Nanobody mutations against a bacterial glycosyltransferase 2-like protein

The target is a bacterial glycosyltransferase 2-like domain-containing protein, possibly just one domain of it: MKDKISIITANYNGLKYLEPLFNSLKNQTYQNFEIIFVDNNSSDGSVQFVEKKYPEIKVVQNKTNLGFAGGNNSALPYCDGEYVALINNDMVADPRWLEEMHNALIREKAAVVGAKILFYKPFVFLRFETNIFNP

The starting nanobody, numbered sequentially along its chain, is: QVQLVESGGGLVQVGGSLRLSCVVSGSLTENSYMGWYRQAPGKRREMVADISYKGKANYAGSVKGRFTISRDNAKKTSYLQMNNVKPEDTGVYYCRLVDGEPYWGQGTQVTVSS

In silico complex, binder last:
Amino acid sequence: MKDKISIITANYNGLKYLEPLFNSLKNQTYQNFEIIFVDNNSSDGSVQFVEKKYPEIKVVQNKTNLGFAGGNNSALPYCDGEYVALINNDMVADPRWLEEMHNALIREKAAVVGAKILFYKPFVFLRFETNIFNP
Amino acid sequence: QVQLVESGGGLVQVGGSLRLSCVVSGSLTENSYMGWYRQAPGKRREMVADISYKGKANYAGSVKGRFTISRDNAKKTSYLQMNNVKPEDTGVYYCRLVDGEPYWGQGTQVTVSS
């Protein structure tokens, strides 16, 4: 069984970025993943758009804008994956993004595989084997 | 303080049906996901199904088409309808709630006998 990857993207009034982002994620060669969409209290119809067009995506709505770190952290309890991948909502992922990042984690036995913040190279956090839901 | 109480476990014959229930004693938000996980002896705990506050369900491939998760938000209850059960469905079934924080029930035994 392939390891499951939980992809987190945080959003604040980024509706125009969401369709390109999610389409790129659906085109990944690595298919054992889930997406957690964290909305930091947008007013541009972002949540409604995701719920309507991408019903398979888990949605977490924050009551205030928690910023990048706060938004991403609020999604962690909802993740079921062995690994967590973060991607900014204004990115488009290369089709092999998850596959290459997962391979690099396994090959290097790395906790974190970093990449330049370019059009398609976000970074991945290794989820520790201990359950993060048991602090 | 949030508590989760499972019920409905027990012995069921292969091909039979069983319904599990889980009642939450605290408040639920629209971000809540209720779900069921299971653990067979000597195996890791695995996700079976979960369901969003608005009723959007997700299933493990091994149970899709046979199990149905539902929830009643007024009763703060989730249900797992297990149909056409197989020997490999044997295990301890745990109710799970994620609502900003994760919570687990104590588990209920399901045993599928031939």

All structures and effects here come from computer prediction, not measurement, and real binding may differ.

1. What does N31→T do in the nanobody's CDR1? Predicted binding is reduced. N31 lies against target V60 and Q61 and hydrogen-bonds to the Q61 backbone, while its own backbone bonds to target Y78. Threonine keeps only the bond to Y78, probably because its shorter, branched side chain cannot reach where the amide does. The starting design remains the reference.

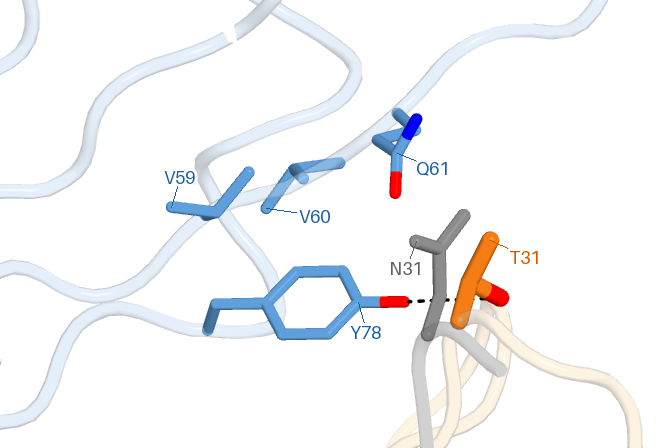
N31→T near target V60, Q61 and Y78, with the old side chain gray, the new one orange and target residues blue. Only one of the repeated predictions is pictured each time, with dashes for its possible hydrogen bonds; a bond that most other predictions lack is treated as absent in the text.

2. How does G100→M in CDR3 compare? Predicted binding is essentially unchanged. The glycine's backbone hydrogen bond to target Y78 survives, and methionine adds packing against target V60 and Y78. There seems to be room for a side chain here, but filling it brings no clear benefit, and the mutation is not kept.

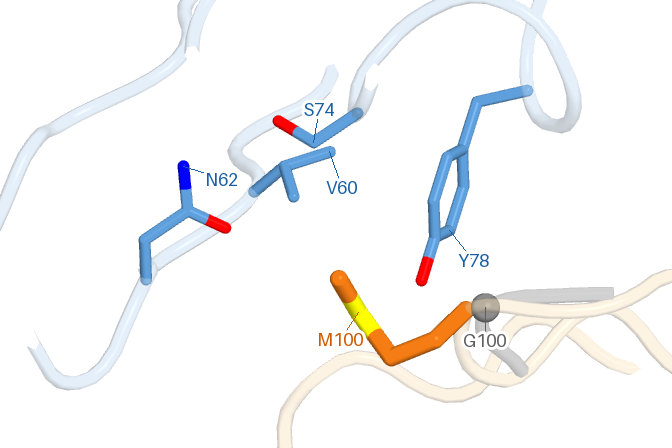
G100→M with target V60, N62, S74 and Y78.

3. What happens with Y33→D in CDR1? This mutation is computed to be strongly unfavorable. The tyrosine ring rests against target K58 and Y78, whereas the aspartate design cannot be placed on the target with confidence. A negative charge might seem to suit the lysine, but it apparently cannot replace a broad aromatic surface.

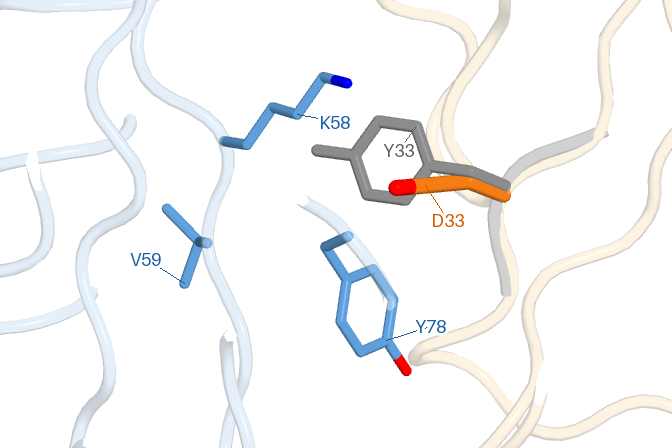
Y33→D laid onto the reference pose, beside target K58, V59 and Y78.

4. And N31→D in the same loop? Predicted binding is greatly reduced, and no reliable arrangement of the complex emerges. Aspartate has nearly the shape of asparagine, but it is charged and lacks the amide's hydrogen bond donor. If N31 donates its bond to the backbone of target Q61, aspartate could not do the same.

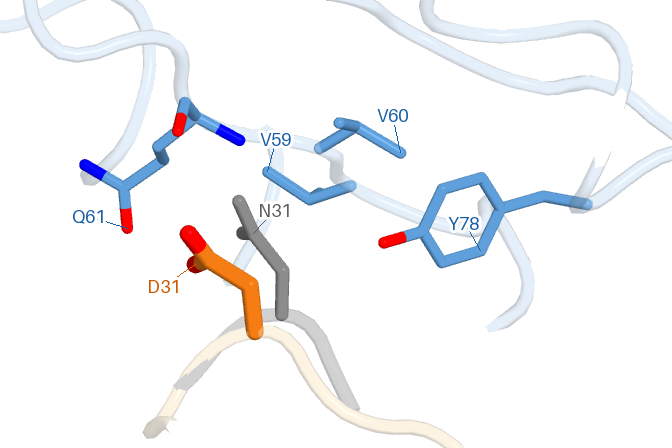
N31→D overlaid on the reference pose, with target V60, Q61 and Y78.

5. What is the effect of P102→S in CDR3? It leaves predicted binding about where it was. The proline only grazes target P77, and serine makes no lasting contact with the target. Neither that light touch nor proline's rigidity appears to matter much. The reference keeps P102.

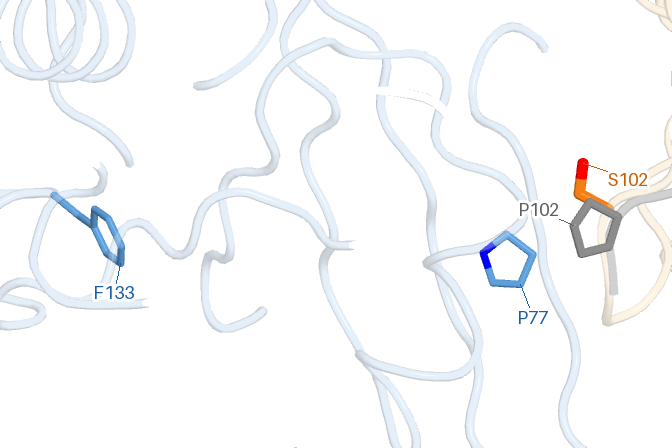
P102→S shown with target P77 and F133.

6. How does the design fare with N31→P? The change is computed to be highly unfavorable. Asparagine engages target V60, Q61 and Y78, but with proline the position of the nanobody becomes uncertain. Proline has no side-chain amide, lacks a backbone NH and restricts the loop's shape, any of which could upset these contacts.

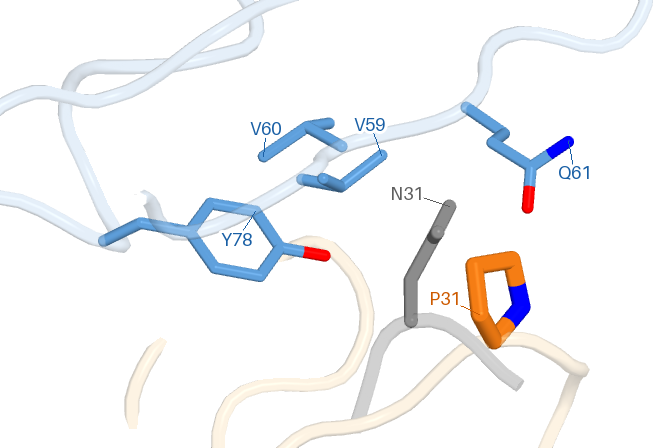
N31→P next to target V59, V60, Q61 and Y78.

7. What comes of K56→H in CDR2? Predicted binding is improved. The lysine packs against target P55, while histidine makes only light contact with target E51 and P55. A compact, mostly neutral ring may sit more easily by this target loop than a long, flexible chain, though the contacts do not explain the gain. The design with H56 becomes the reference.

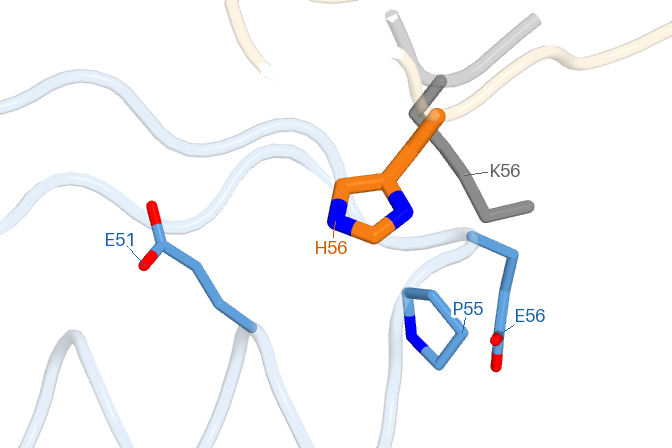
K56→H alongside target E51, P55 and E56.

8. With H56 in place, what does N31→V do? It sharply reduces predicted binding. Valine still touches target Q61 and keeps the backbone bond to target Y78, but the packing on V60 and the hydrogen bond to the Q61 backbone disappear. Elsewhere, nanobody R96 gains a bond to the backbone of target P77, without making up the loss. All the replacements so far suggest that position 31 needs asparagine's neutral amide.

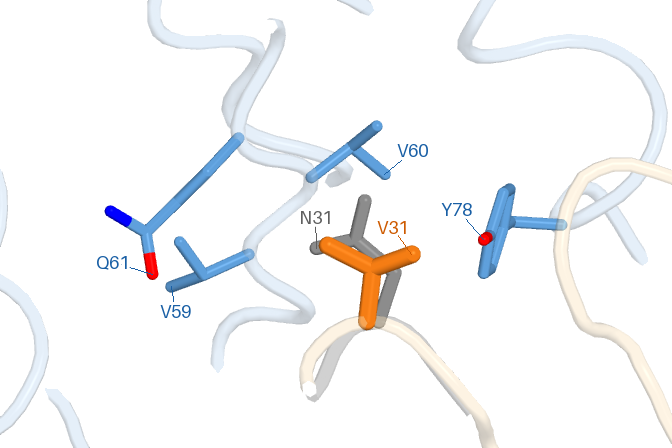
Position 31 for N31→V, with target V60, Q61 and Y78.

9. What follows from D99→S in CDR3? The mutation is computed to be unfavorable. Aspartate and serine both just brush target Y78, but neighboring nanobody G100 loses its backbone hydrogen bond to that tyrosine. D99 may therefore help indirectly, by holding the loop in shape, and it stays in the reference.

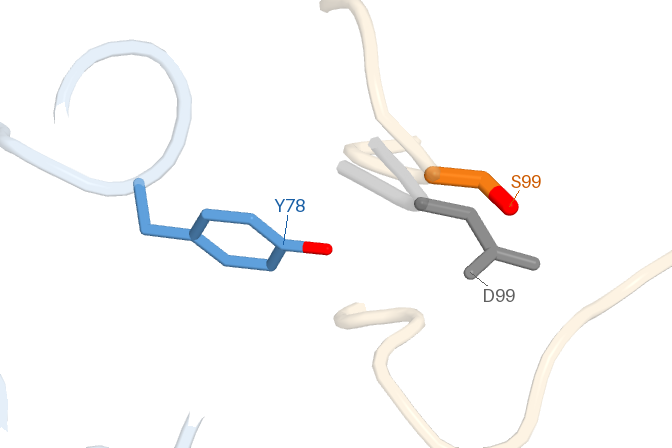
D99→S beside target Y78.

10. How does Y33→S turn out? Predicted binding is much reduced. In the current reference, Y33 hydrogen-bonds to the backbone of target V59 as well as packing on K58 and Y78. The serine design finds no dependable placement. Serine has a hydroxyl too, but it is presumably too short to reach the target strand or cover the same surface.

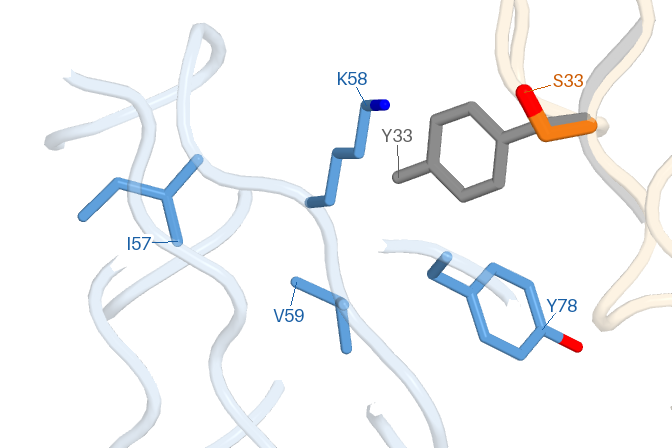
Y33→S superimposed on the reference pose, with target K58, V59 and Y78.

11. What about D50→S in CDR2? Predicted binding shows little change. D50 forms a salt bridge with target K58 but also sits near the like charge of target D80. Serine gives up both interactions, and nanobody R96 picks up a hydrogen bond to the backbone of target P77. The lost attraction may be offset by the relieved repulsion and the new bond. The reference retains D50.

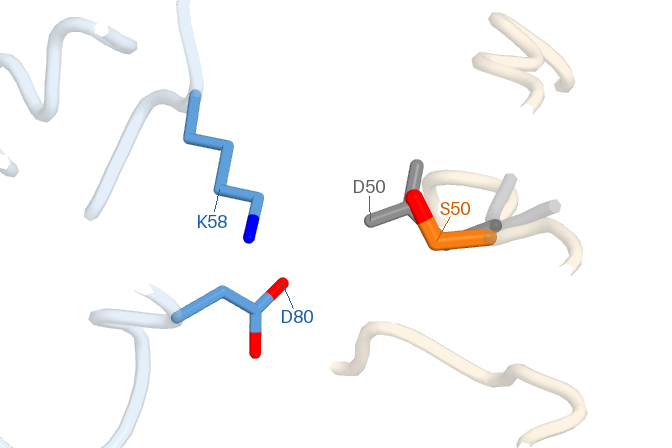
D50→S with target K58 and D80.

12. What does N58→L in the nanobody's CDR2 bring? It is computed to be very unfavorable. The asparagine has only a glancing contact with target E56, yet the leucine design yields no trustworthy complex. So light a contact does not account for the drop. A hydrophobic side chain may be poorly suited to this charged neighborhood, or N58 may support its own loop.

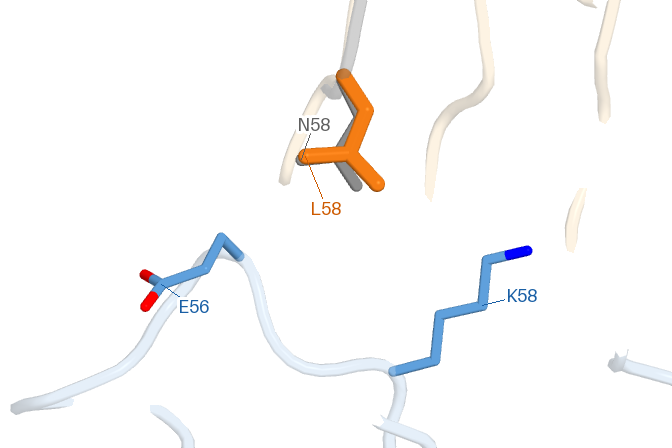
Nanobody N58→L laid onto the reference pose, near target E56 and K58.

13. What is the result of Y33→W? Predicted binding is reduced, though less severely than with aspartate or serine. Tryptophan still packs on target K58 and Y78 but loses the hydrogen bond to the V59 backbone. Nanobody N31 also stops packing on target Q61, while nanobody H56 gains contact with target E56. An aromatic ring seems to do part of the job, with tyrosine's size and hydroxyl giving the closer fit.

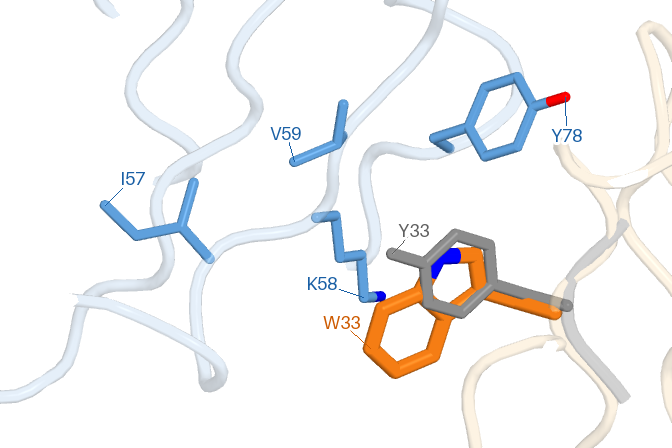
Y33→W among target I57, K58, V59 and Y78.

14. And Y33→E at the same position? Predicted binding is reduced by a wide margin, and the way the nanobody sits on the target is left unresolved. Glutamate reaches farther than aspartate and could in principle pair with target K58. It offers neither a ring to lie against target Y78 nor a hydroxyl for the V59 backbone, which probably matters more. Y33 stays.

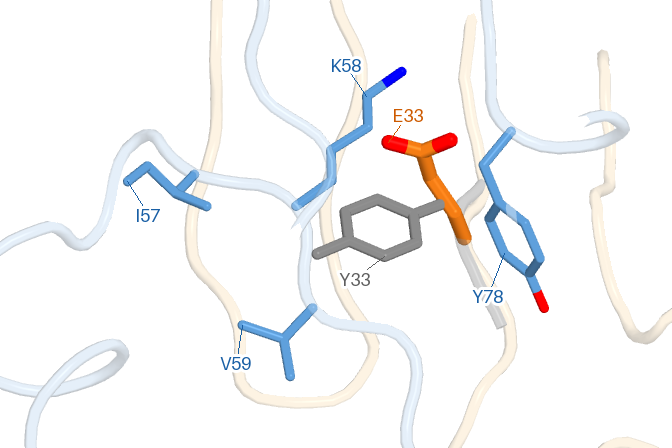
Y33→E overlaid on the reference pose, beside target K58, V59 and Y78.

15. How does N58→I in the nanobody compare with the reference? This is computed to be strongly unfavorable. Asparagine's faint contact with target E56 gives way to a design with no credible placement, as with leucine. Two differently branched hydrophobic residues behaving alike suggests that polarity matters here, although the contacts leave the cause open.

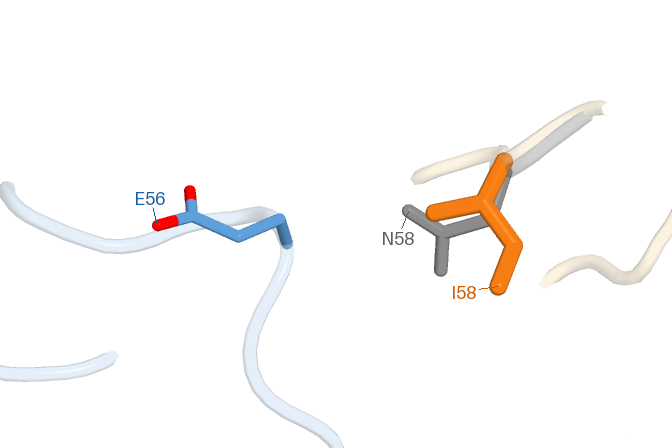
Nanobody N58→I placed on the reference pose, next to target E56.

16. What happens when CDR3 carries R96→K? Predicted binding is improved. Arginine formed a salt bridge with target D80 in the starting design, but in the current reference it only skims P77 and D80. Lysine restores the bridge, perhaps because its smaller charged tip is easier to position against the carboxylate. This design, with H56 and K96, becomes the reference.

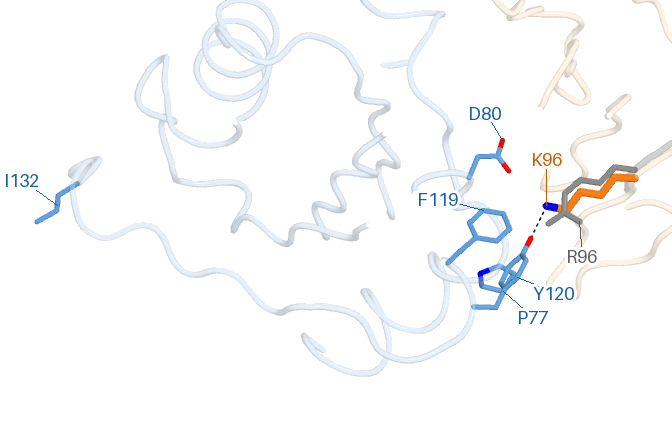
R96→K with target P77, D80 and nearby residues.

17. What does V98→I do in CDR3? Predicted binding is greatly reduced. Valine and isoleucine both pack against the helical target residues P77 and Y78, so the contacts alone do not explain the result. The extra carbon may crowd an already snug fit. The reference keeps V98.

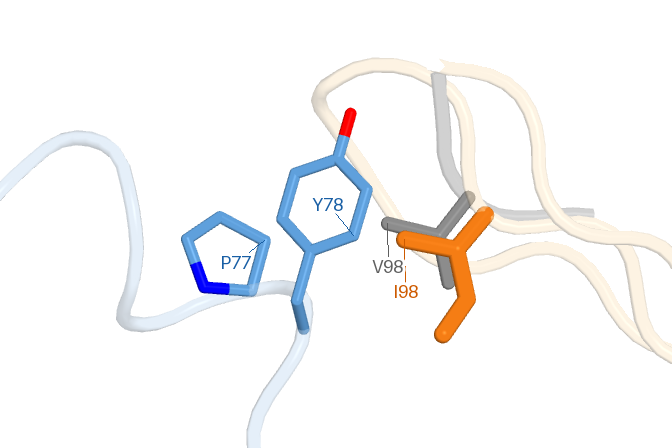
V98→I against target P77 and Y78.

The best design overall carries K56→H and R96→K. Its predicted binding is much improved over the start, and its modelled interface is moderately confident. Its sequence is: QVQLVESGGGLVQVGGSLRLSCVVSGSLTENSYMGWYRQAPGKRREMVADISYKGHANYAGSVKGRFTISRDNAKKTSYLQMNNVKPEDTGVYYCKLVDGEPYWGQGTQVTVSS

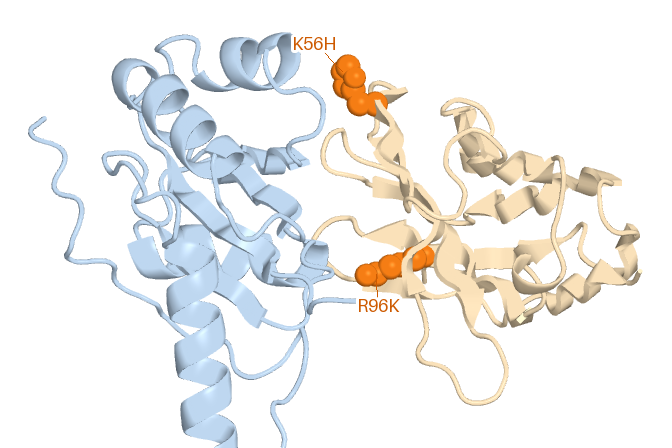
The whole final complex, with the target pale blue, the nanobody pale orange and the changed side chains, H56 and K96, as orange spheres.

What does this target want from a binder? The predictions favor a close fit to its K58–Q61 strand and to helical P77 and Y78. On the nanobody, that means a neutral amide at N31 to bond with the target's Q61 backbone, tyrosine at 33 to pack on K58 and Y78 and bond with the V59 backbone, and a compact valine at 98 against P77 and Y78. The G100 backbone also bonds to target Y78, apparently supported by nanobody D99.

Around this core, the predictions favor lysine over arginine at nanobody position 96, facing target D80, and histidine over lysine at 56, beside target P55. Nanobody Y37 bonds to target D80, and nanobody R44 and K54 form salt bridges with target E82 and E51, though these three positions are untested. D50→S, G100→M and P102→S are each tolerated without a predicted gain.

The predictions argue against replacing the nanobody's N31 or Y33, especially with acidic residues, and against enlarging V98 to isoleucine. They also disfavor leucine or isoleucine at nanobody position 58 and serine at 99, even though the original residues there make little contact with the target.